Designing a minibinder against bacterial peptide deformylase

Target sequence: MILEVRKWPDPVLLKSAEPVTEFDSRLKHFVEDMFETMYAEKGVGLAAPQVGESKRIFVVNCSFEEDGVDGEIALINPEIVATDEEYMAEEGCLSFPGVRAKVKRYHRATIKFQDVKGKWHEIEGEELLAQAFQHELDHLNGKVFIDFLDEAQLASIRKELEALKREFKRRQPSALAR

Starting binder: SEEDKELVKQMFELRRIIREDYKKGIITREEMMKLYSPFIGYPDAKEMIKEVKEILEKLRARN

Co-folded model of the target and the binder:
Amino acid sequence: MILEVRKWPDPVLLKSAEPVTEFDSRLKHFVEDMFETMYAEKGVGLAAPQVGESKRIFVVNCSFEEDGVDGEIALINPEIVATDEEYMAEEGCLSFPGVRAKVKRYHRATIKFQDVKGKWHEIEGEELLAQAFQHELDHLNGKVFIDFLDEAQLASIRKELEALKREFKRRQPSALAR
Amino acid sequence: SEEDKELVKQMFELRRIIREDYKKGIITREEMMKLYSPFIGYPDAKEMIKEVKEILEKLRARN
């Protein structure tokens, strides 16, 4: 099922997500929906808060192989445990259509996580995968990539951010319609 | 949809081409990561693919 991608400043994007404690068929089906949504949005990663679920789950596929089938990773209760080699990465986000900015990232990131059966794994990601790990984990901590920008960078995207705020307000049902 | 599957396939192929050019020394790691930037959070896959291909061709042509 294709899930609705929430756009900033939706409050669900701004809170810390809760750990997953039940590794059942509902979790597996949700993860399948997340991958389907990620591909429909043409993304390389998607975090559960971005689809309105405040849970510590994200999915990625940063494979360079044809079709990308073996590149799917679902990361439950993830934690980055090591990073190496800092750089300034240019990023956008599915929750910030039309906005791009440079943020500090690491070229390598080692991440510990559970799969959908609750089994723990640890892998080192490099380059695009490392960037995706860091970007998606920030969503689980209630952080979005604009939280890391200085005043000059924020000023340069102010019109885009104001447009997102107007669109979010426009989509809000009135208090009387509730 | 079949259109969405084709676009996703093109995105995977483009990622592979970028990595191969980096391995061959045609582009630097910084340039590779710049080319990967649109893959994170770009809302229009057709426009993303076009932009990345244009940048890559300019980098390949520079001698």
């Amino acid at each position: 099922m294709i899930l609705e991608v929430r756009k900033w400043p939706d409050p669900v994007l701004l809170k810390s997500a809760e750990p997953v404690t039940e590794f059942d068929s509902r979790l597996k089906h949700f993860v399948e929906d997340m991958f389907e949504t990620m591909y429909a949005e043409k993304g390389v990663g998607l975090a559960a808060p971005q689809v309105g679920e405040s849970k510590r789950i994200f999915v990625v596929n940063c494979s360079f192989e044809e079709d990308g089938v073996d590149g799917e990773i679902a990361l439950i209760n993830p934690e980055i445990v090591a990073t190496d080699e800092e750089y300034m990465a240019e990023e956008g986000c599915l929750s910030f259509p039309g906005v791009r900015a440079k943020v500090k990232r690491y070229h390598r990131a080692t991440i510990k996580f559970q799969d959908v059966k609750g089994k723990w794994h640890e892998i080192e990601g490099e380059e695009l995968l490392a960037q995706a790990f860091q970007h998606e984990l920030d969503h689980l901590n209630g952080k979005v990539f604009i939280d890391f920008l200085d005043e000059a960078q924020l000023a340069s995207i102010r019109k885009e951010l104001e447009a997102l705020k107007r669109e979010f307000k426009r989509r809000q049902p009135s208090a009387l319609a509730r | 949809s079949e259109e969405d599957k084709e676009l996703v396939k093109q995105m995977f192929e483009l990622r592979r081409i970028i990595r191969e050019d980096y391995k061959k020394g045609i582009i630097t790691r910084e340039e590779m990561m710049k080319l990967y930037s649109p893959f994170i959070g770009y809302p229009d896959a057709k426009e993303m693919i076009k932009e990345v291909k244009e940048i890559l061709e300019k980098l390949r042509a520079r001698n």

All structures here are modeled, and every effect on binding is a prediction, not a measurement.

1. The first candidate has tyrosine in place of the binder's Phe12, and computed binding goes down. In the parent, this helix 1 phenylalanine rests against the target's Asn61, Asp67 and Gly68. The mutation adds only a hydroxyl, but the candidate has no reliable pose to explain the loss.

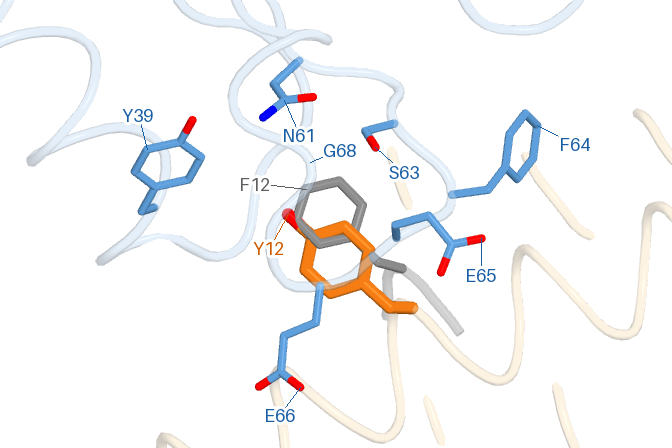
Tyrosine (orange) in place of Phe12 (gray), with target residues (blue) including Tyr39, Asn61 and Phe64. Throughout, dashed lines are the polar contacts of just the one model drawn; a bond that most other predictions lack is treated as absent in the text.

2. With phenylalanine in place of Arg15, lysine in place of Met32 and tyrosine in place of Phe39, the predicted effect is strongly negative. The parent's Arg15 hydrogen-bonds to the target backbone at Asn61 and Ser63, while Met32 meets target Glu127 and Phe39 meets target Val44. The candidate cannot be placed confidently, and no single mutation can be blamed.

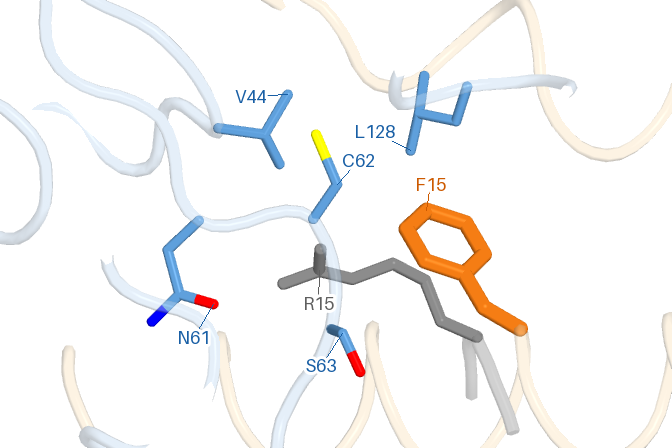
Phenylalanine in place of Arg15, with target Val44, Asn61, Ser63 and Leu128.

3. Tyrosine in place of Phe12, now with asparagine in place of Arg29, is far inferior by the score. Arg29, on helix 2, forms salt bridges with target Glu85 and Glu127, which a short, neutral asparagine cannot make. The pose is uncertain, but losing those bridges may explain why the pair fares worse than tyrosine alone.

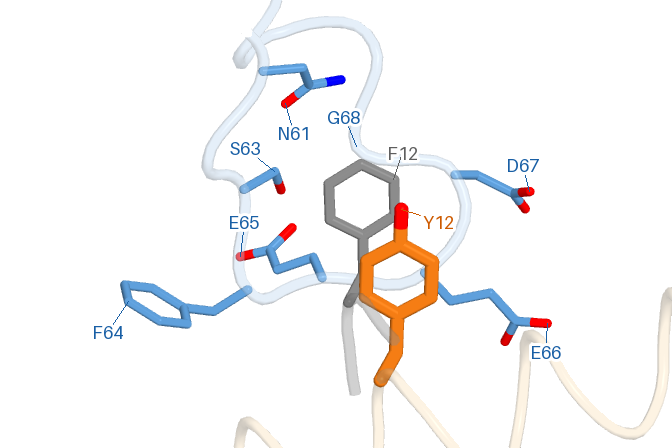
Tyrosine in place of Phe12, with target Asn61, Phe64, Asp67 and Gly68.

4. This candidate has isoleucine in place of Arg15, lysine in place of Arg16 and alanine in place of Tyr42. Computed binding goes up sharply, making it the new parent. Ile15 gives up arginine's hydrogen bonds but still touches target Leu128, a plausible partner for a compact hydrophobic side chain. Position 16 loses contact with target Phe64, and loop position 42 stays marginal to the interface. The contacts do not reveal which mutation helps.

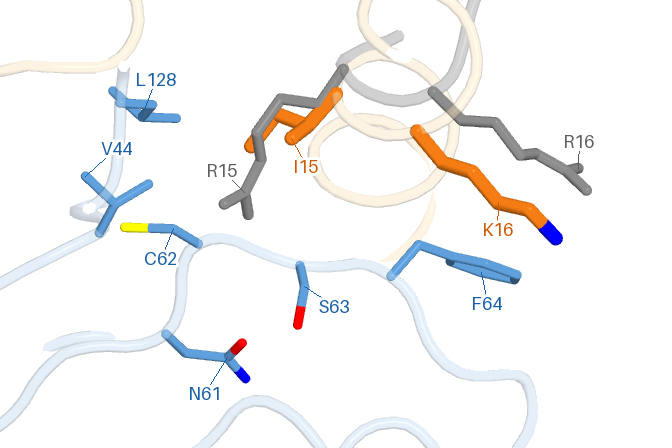
Isoleucine and lysine in place of Arg15 and Arg16, with target Asn61, Phe64 and Leu128.

5. Methionine in place of Phe12, with phenylalanine in place of Ile15, is expected to reduce affinity greatly. Met12 keeps contact with target Asn61 and Phe64 but loses Tyr39 and Ser63, while Phe15 reaches target Val44 as well as Leu128. Perhaps position 12 needs a ring, or position 15 accommodates one poorly.

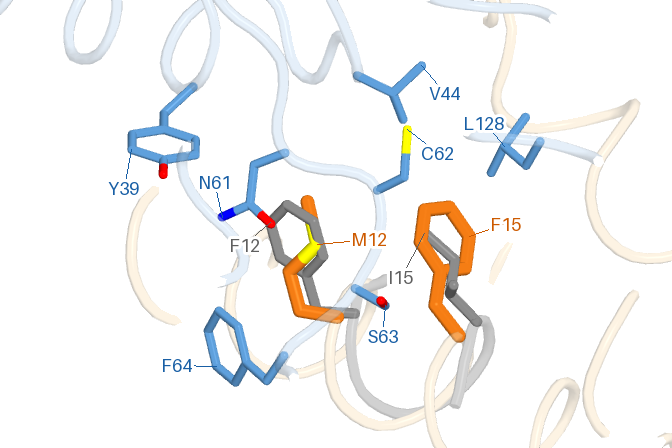
Methionine and phenylalanine in place of Phe12 and Ile15, with target Tyr39, Val44, Phe64 and Leu128.

6. With tyrosine in place of Phe12 and arginine in place of Lys16, the predicted effect is positive, and both mutations carry forward. Tyr12 retains the ring's contacts with target Tyr39, Asn61, Ser63 and Phe64 and adds a hydrogen bond to the Asn61 backbone. Arg16 only grazes target Phe64. The new bond may contribute, though the mutations are not separated here. Since tyrosine hurt the starting design, its value seems to depend on its surroundings, possibly Ile15.

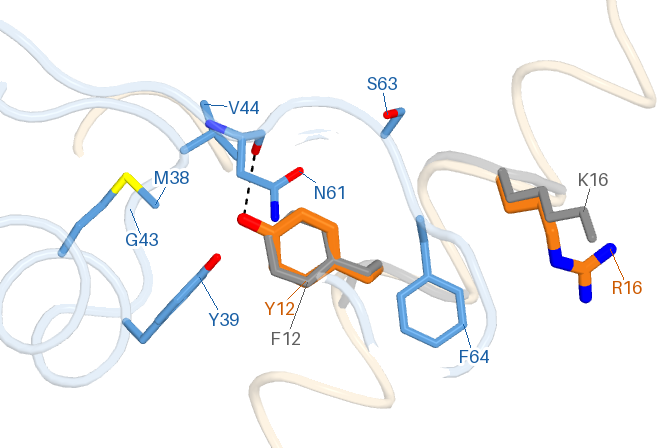
Tyrosine and arginine in place of Phe12 and Lys16, with target Tyr39, Asn61, Ser63 and Phe64.

7. Glutamate in place of Arg19, proline in place of Met33 and lysine in place of Pro38 leave computed binding essentially unchanged, so the parent stays. Positions 19 and 38 have little or no target contact either way. Pro33 keeps target Tyr87 but loses Glu127, while the binder's Tyr36 gains hydrogen bonds to both. Gains and losses may cancel.

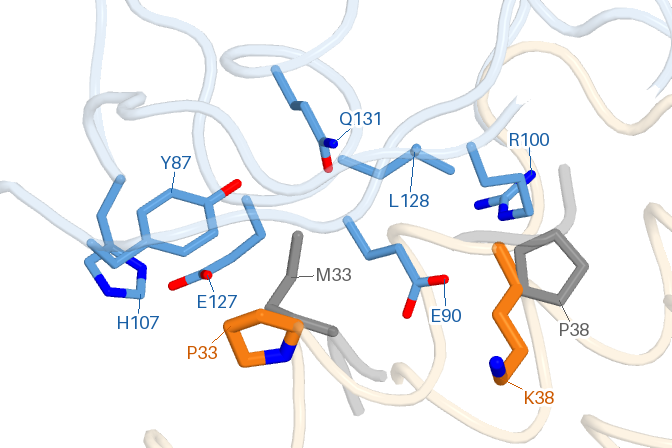
Proline and lysine in place of Met33 and Pro38, with target Tyr87, Arg100 and Glu127.

8. A candidate with isoleucine in place of Val8 and phenylalanine in place of Met32 is markedly inferior by the score. In the parent, Val8 sits against target Tyr39 and Lys42, and Met32 against target Glu127. Both replacements are bulkier, but without a dependable pose, crowding is only a guess.

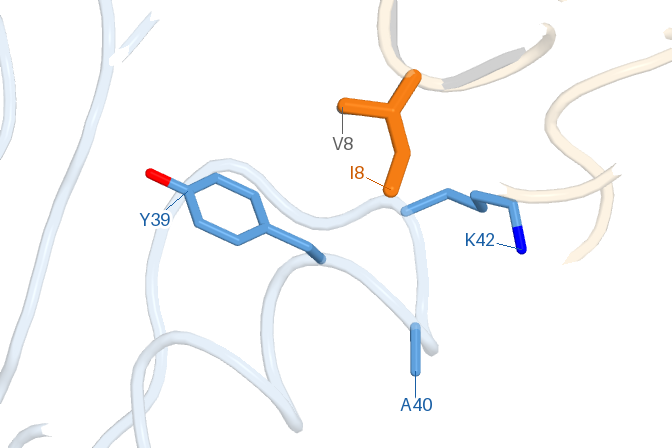
Isoleucine in place of Val8, overlaid on the parent's pose, with target Tyr39, Ala40 and Lys42.

9. Alanine in place of Gly41, in the binder's loop, is expected to reduce affinity. Alanine presses on target Gly92 and Cys93, which glycine only brushes, but hydrogen bonds from binder Ser37 to target Arg100 and from binder Ile40 to target Gly92 disappear. The loop may need glycine's backbone freedom.

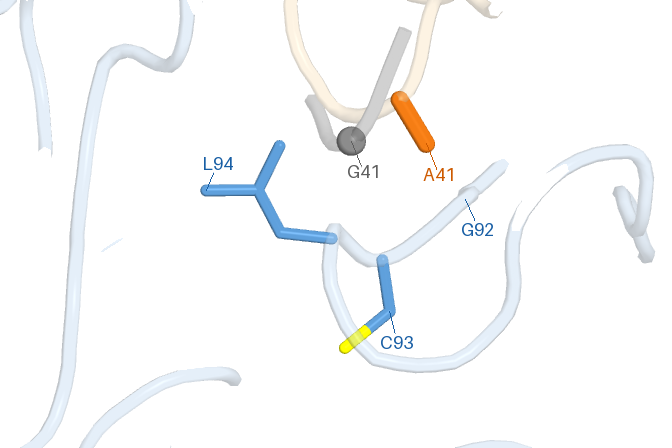
Alanine in place of Gly41, with target Gly92, Cys93 and Leu94.

10. Lysine in place of Pro38, on its own, is expected to enhance affinity and joins the parent. Either residue, late in helix 2, only skims target Arg100, so direct contact does not explain the gain. Removing proline may let the adjoining loop resettle: binder Ile40 now meets target Gly43 and Val44. Binder Arg29 also gains a hydrogen bond to target His107, although some other packing is lost.

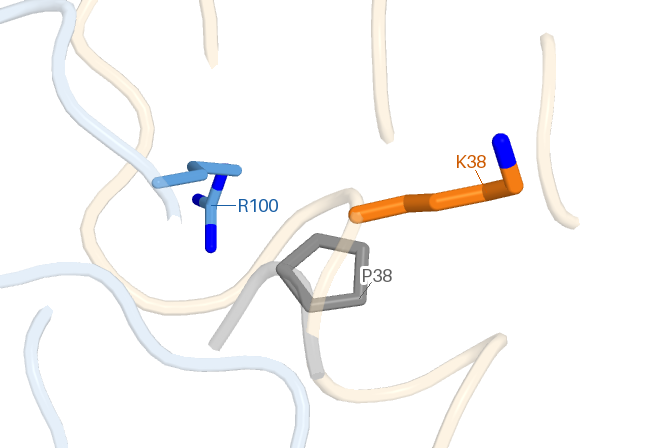
Lysine in place of Pro38, with target Arg100.

11. With lysine in place of Arg29, computed binding goes down steeply. Lysine preserves the salt bridges to target Glu85 and Glu127 but loses the hydrogen bond to His107, and the binder's loop loses contacts with target Lys42, Gly43 and Val44. Charge alone appears insufficient, and arginine's reach and broad hydrogen-bonding tip probably matter.

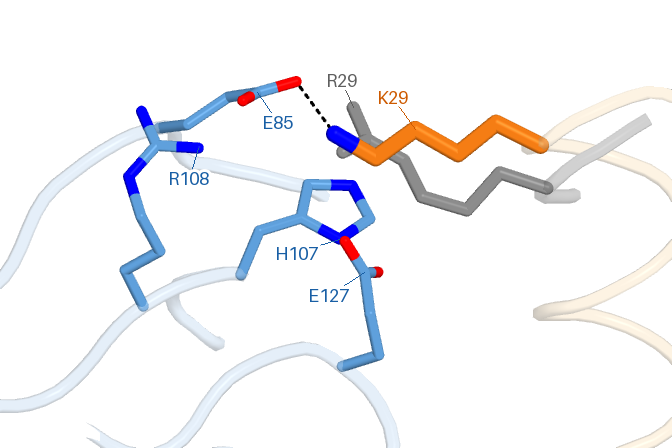
Lysine in place of Arg29, with target Glu85, His107, Arg108 and Glu127.

12. For tryptophan in place of Arg29, the predicted effect is strongly negative. The neutral ring still lies against target His107, but the salt bridges and hydrogen bond vanish, and the binder shifts. Bulk seems no substitute for arginine's polar interactions.

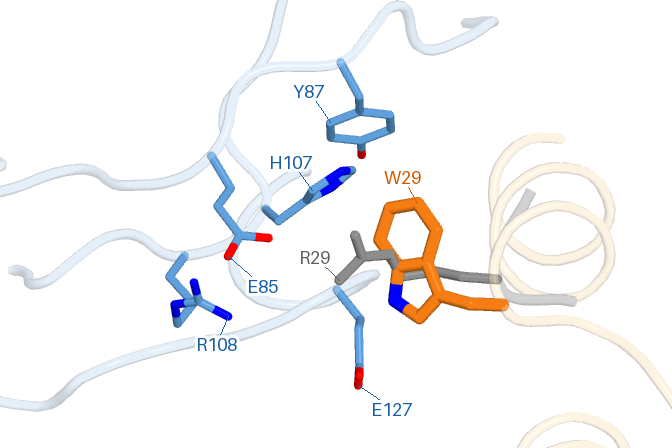
Tryptophan in place of Arg29, with target Glu85, Tyr87, His107 and Glu127.

13. Tryptophan in place of Asp4, with tyrosine in place of Met11, is inferior by the score. On helix 1, Trp4 trades a salt bridge with target Lys42 for contact with Glu36, Tyr39 and Ala40. Tyr11 stays against target Lys42 and adds a hydrogen bond to the Gly43 backbone. These additions may not repay the lost charge pair and lost packing nearby.

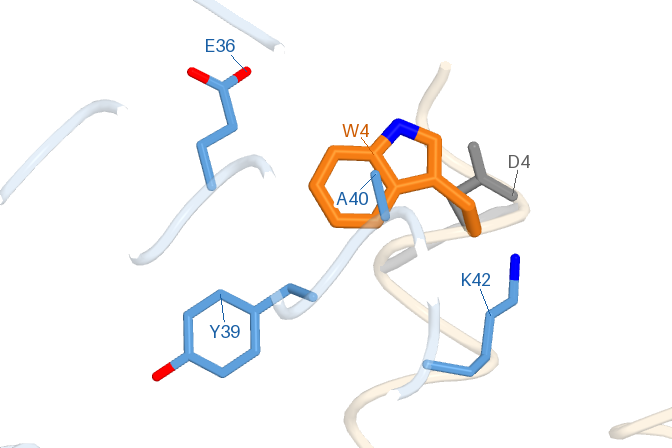
Tryptophan in place of Asp4, with target Glu36, Tyr39, Ala40 and Lys42.

14. Given glutamate in place of Met33 and leucine in place of Ile40, computed binding goes far down. Met33 lies against target Glu127 and Leu128, whereas Glu33 puts a like charge beside Glu127. Leu40 leaves target Gly43, Val44 and Leu128 for Glu91, Gly92 and Gln131. Repulsion, the rearranged loop or both could be responsible.

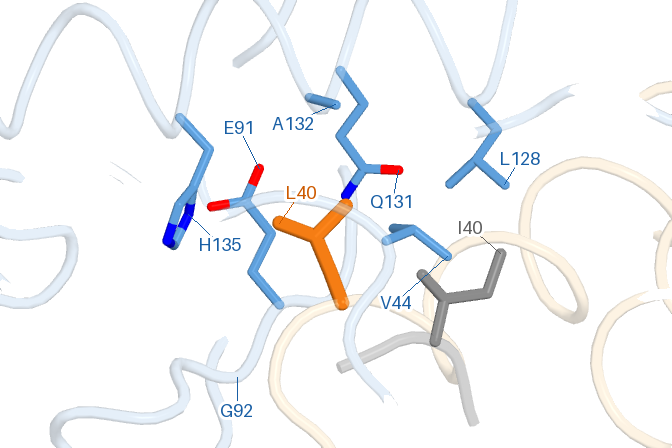
Leucine in place of Ile40, with the parent overlaid on the new pose, beside target Val44, Glu91, Gly92 and Gln131.

15. Proline in place of Tyr12 is expected to reduce affinity substantially. The mutation removes the ring that contacts target Tyr39, Asn61 and Ser63, and proline may also distort helix 1. No trustworthy pose emerges to distinguish these explanations.

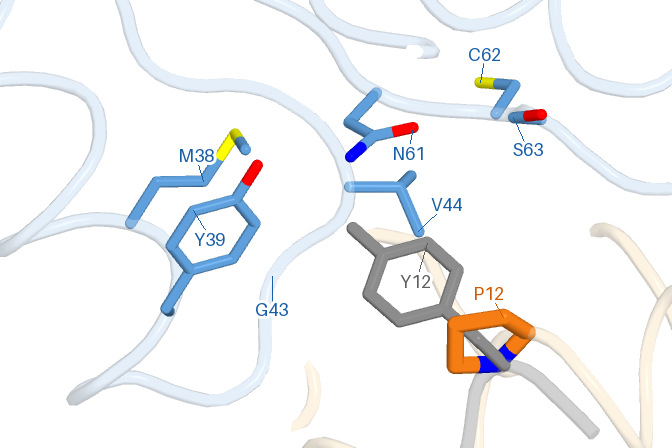
Proline in place of Tyr12, with target Tyr39, Asn61 and Ser63.

The best design is candidate 10, far superior to the start by the score. It carries Tyr12, Ile15, Lys38 and Ala42, with Arg16 restored.

Final binder: SEEDKELVKQMYELIRIIREDYKKGIITREEMMKLYSKFIGAPDAKEMIKEVKEILEKLRARN

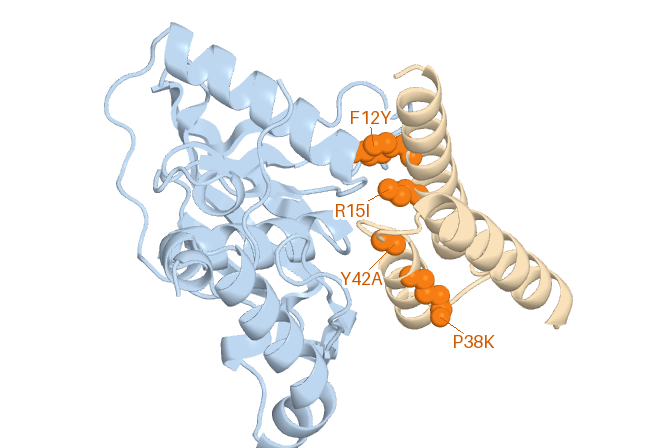
The final complex, with the target pale blue, the binder pale orange and side chains that differ from the start as orange spheres.

The predictions favor arginine at binder position 29, engaging target Glu85, Glu127 and His107. On helix 1, they favor an aromatic ring at 12 against target Tyr39 and Asn61, best as tyrosine accompanied by Ile15 and Arg16, while Asp4, Leu7, Val8 and Met11 surround target Lys42. Methionines at 32 and 33 cover target Glu127. In and near the loop, the preferred set is lysine at 38, isoleucine at 40 against target Val44 and Leu128, and glycine at 41.

The models argue against replacing Arg29, even with lysine, against proline at 12 and against alanine at 41. Aromatic rings at 15, extra bulk at 4, 8, 11 or 32, and negative charge at 33 also look unfavorable, though that evidence comes only from combined mutations.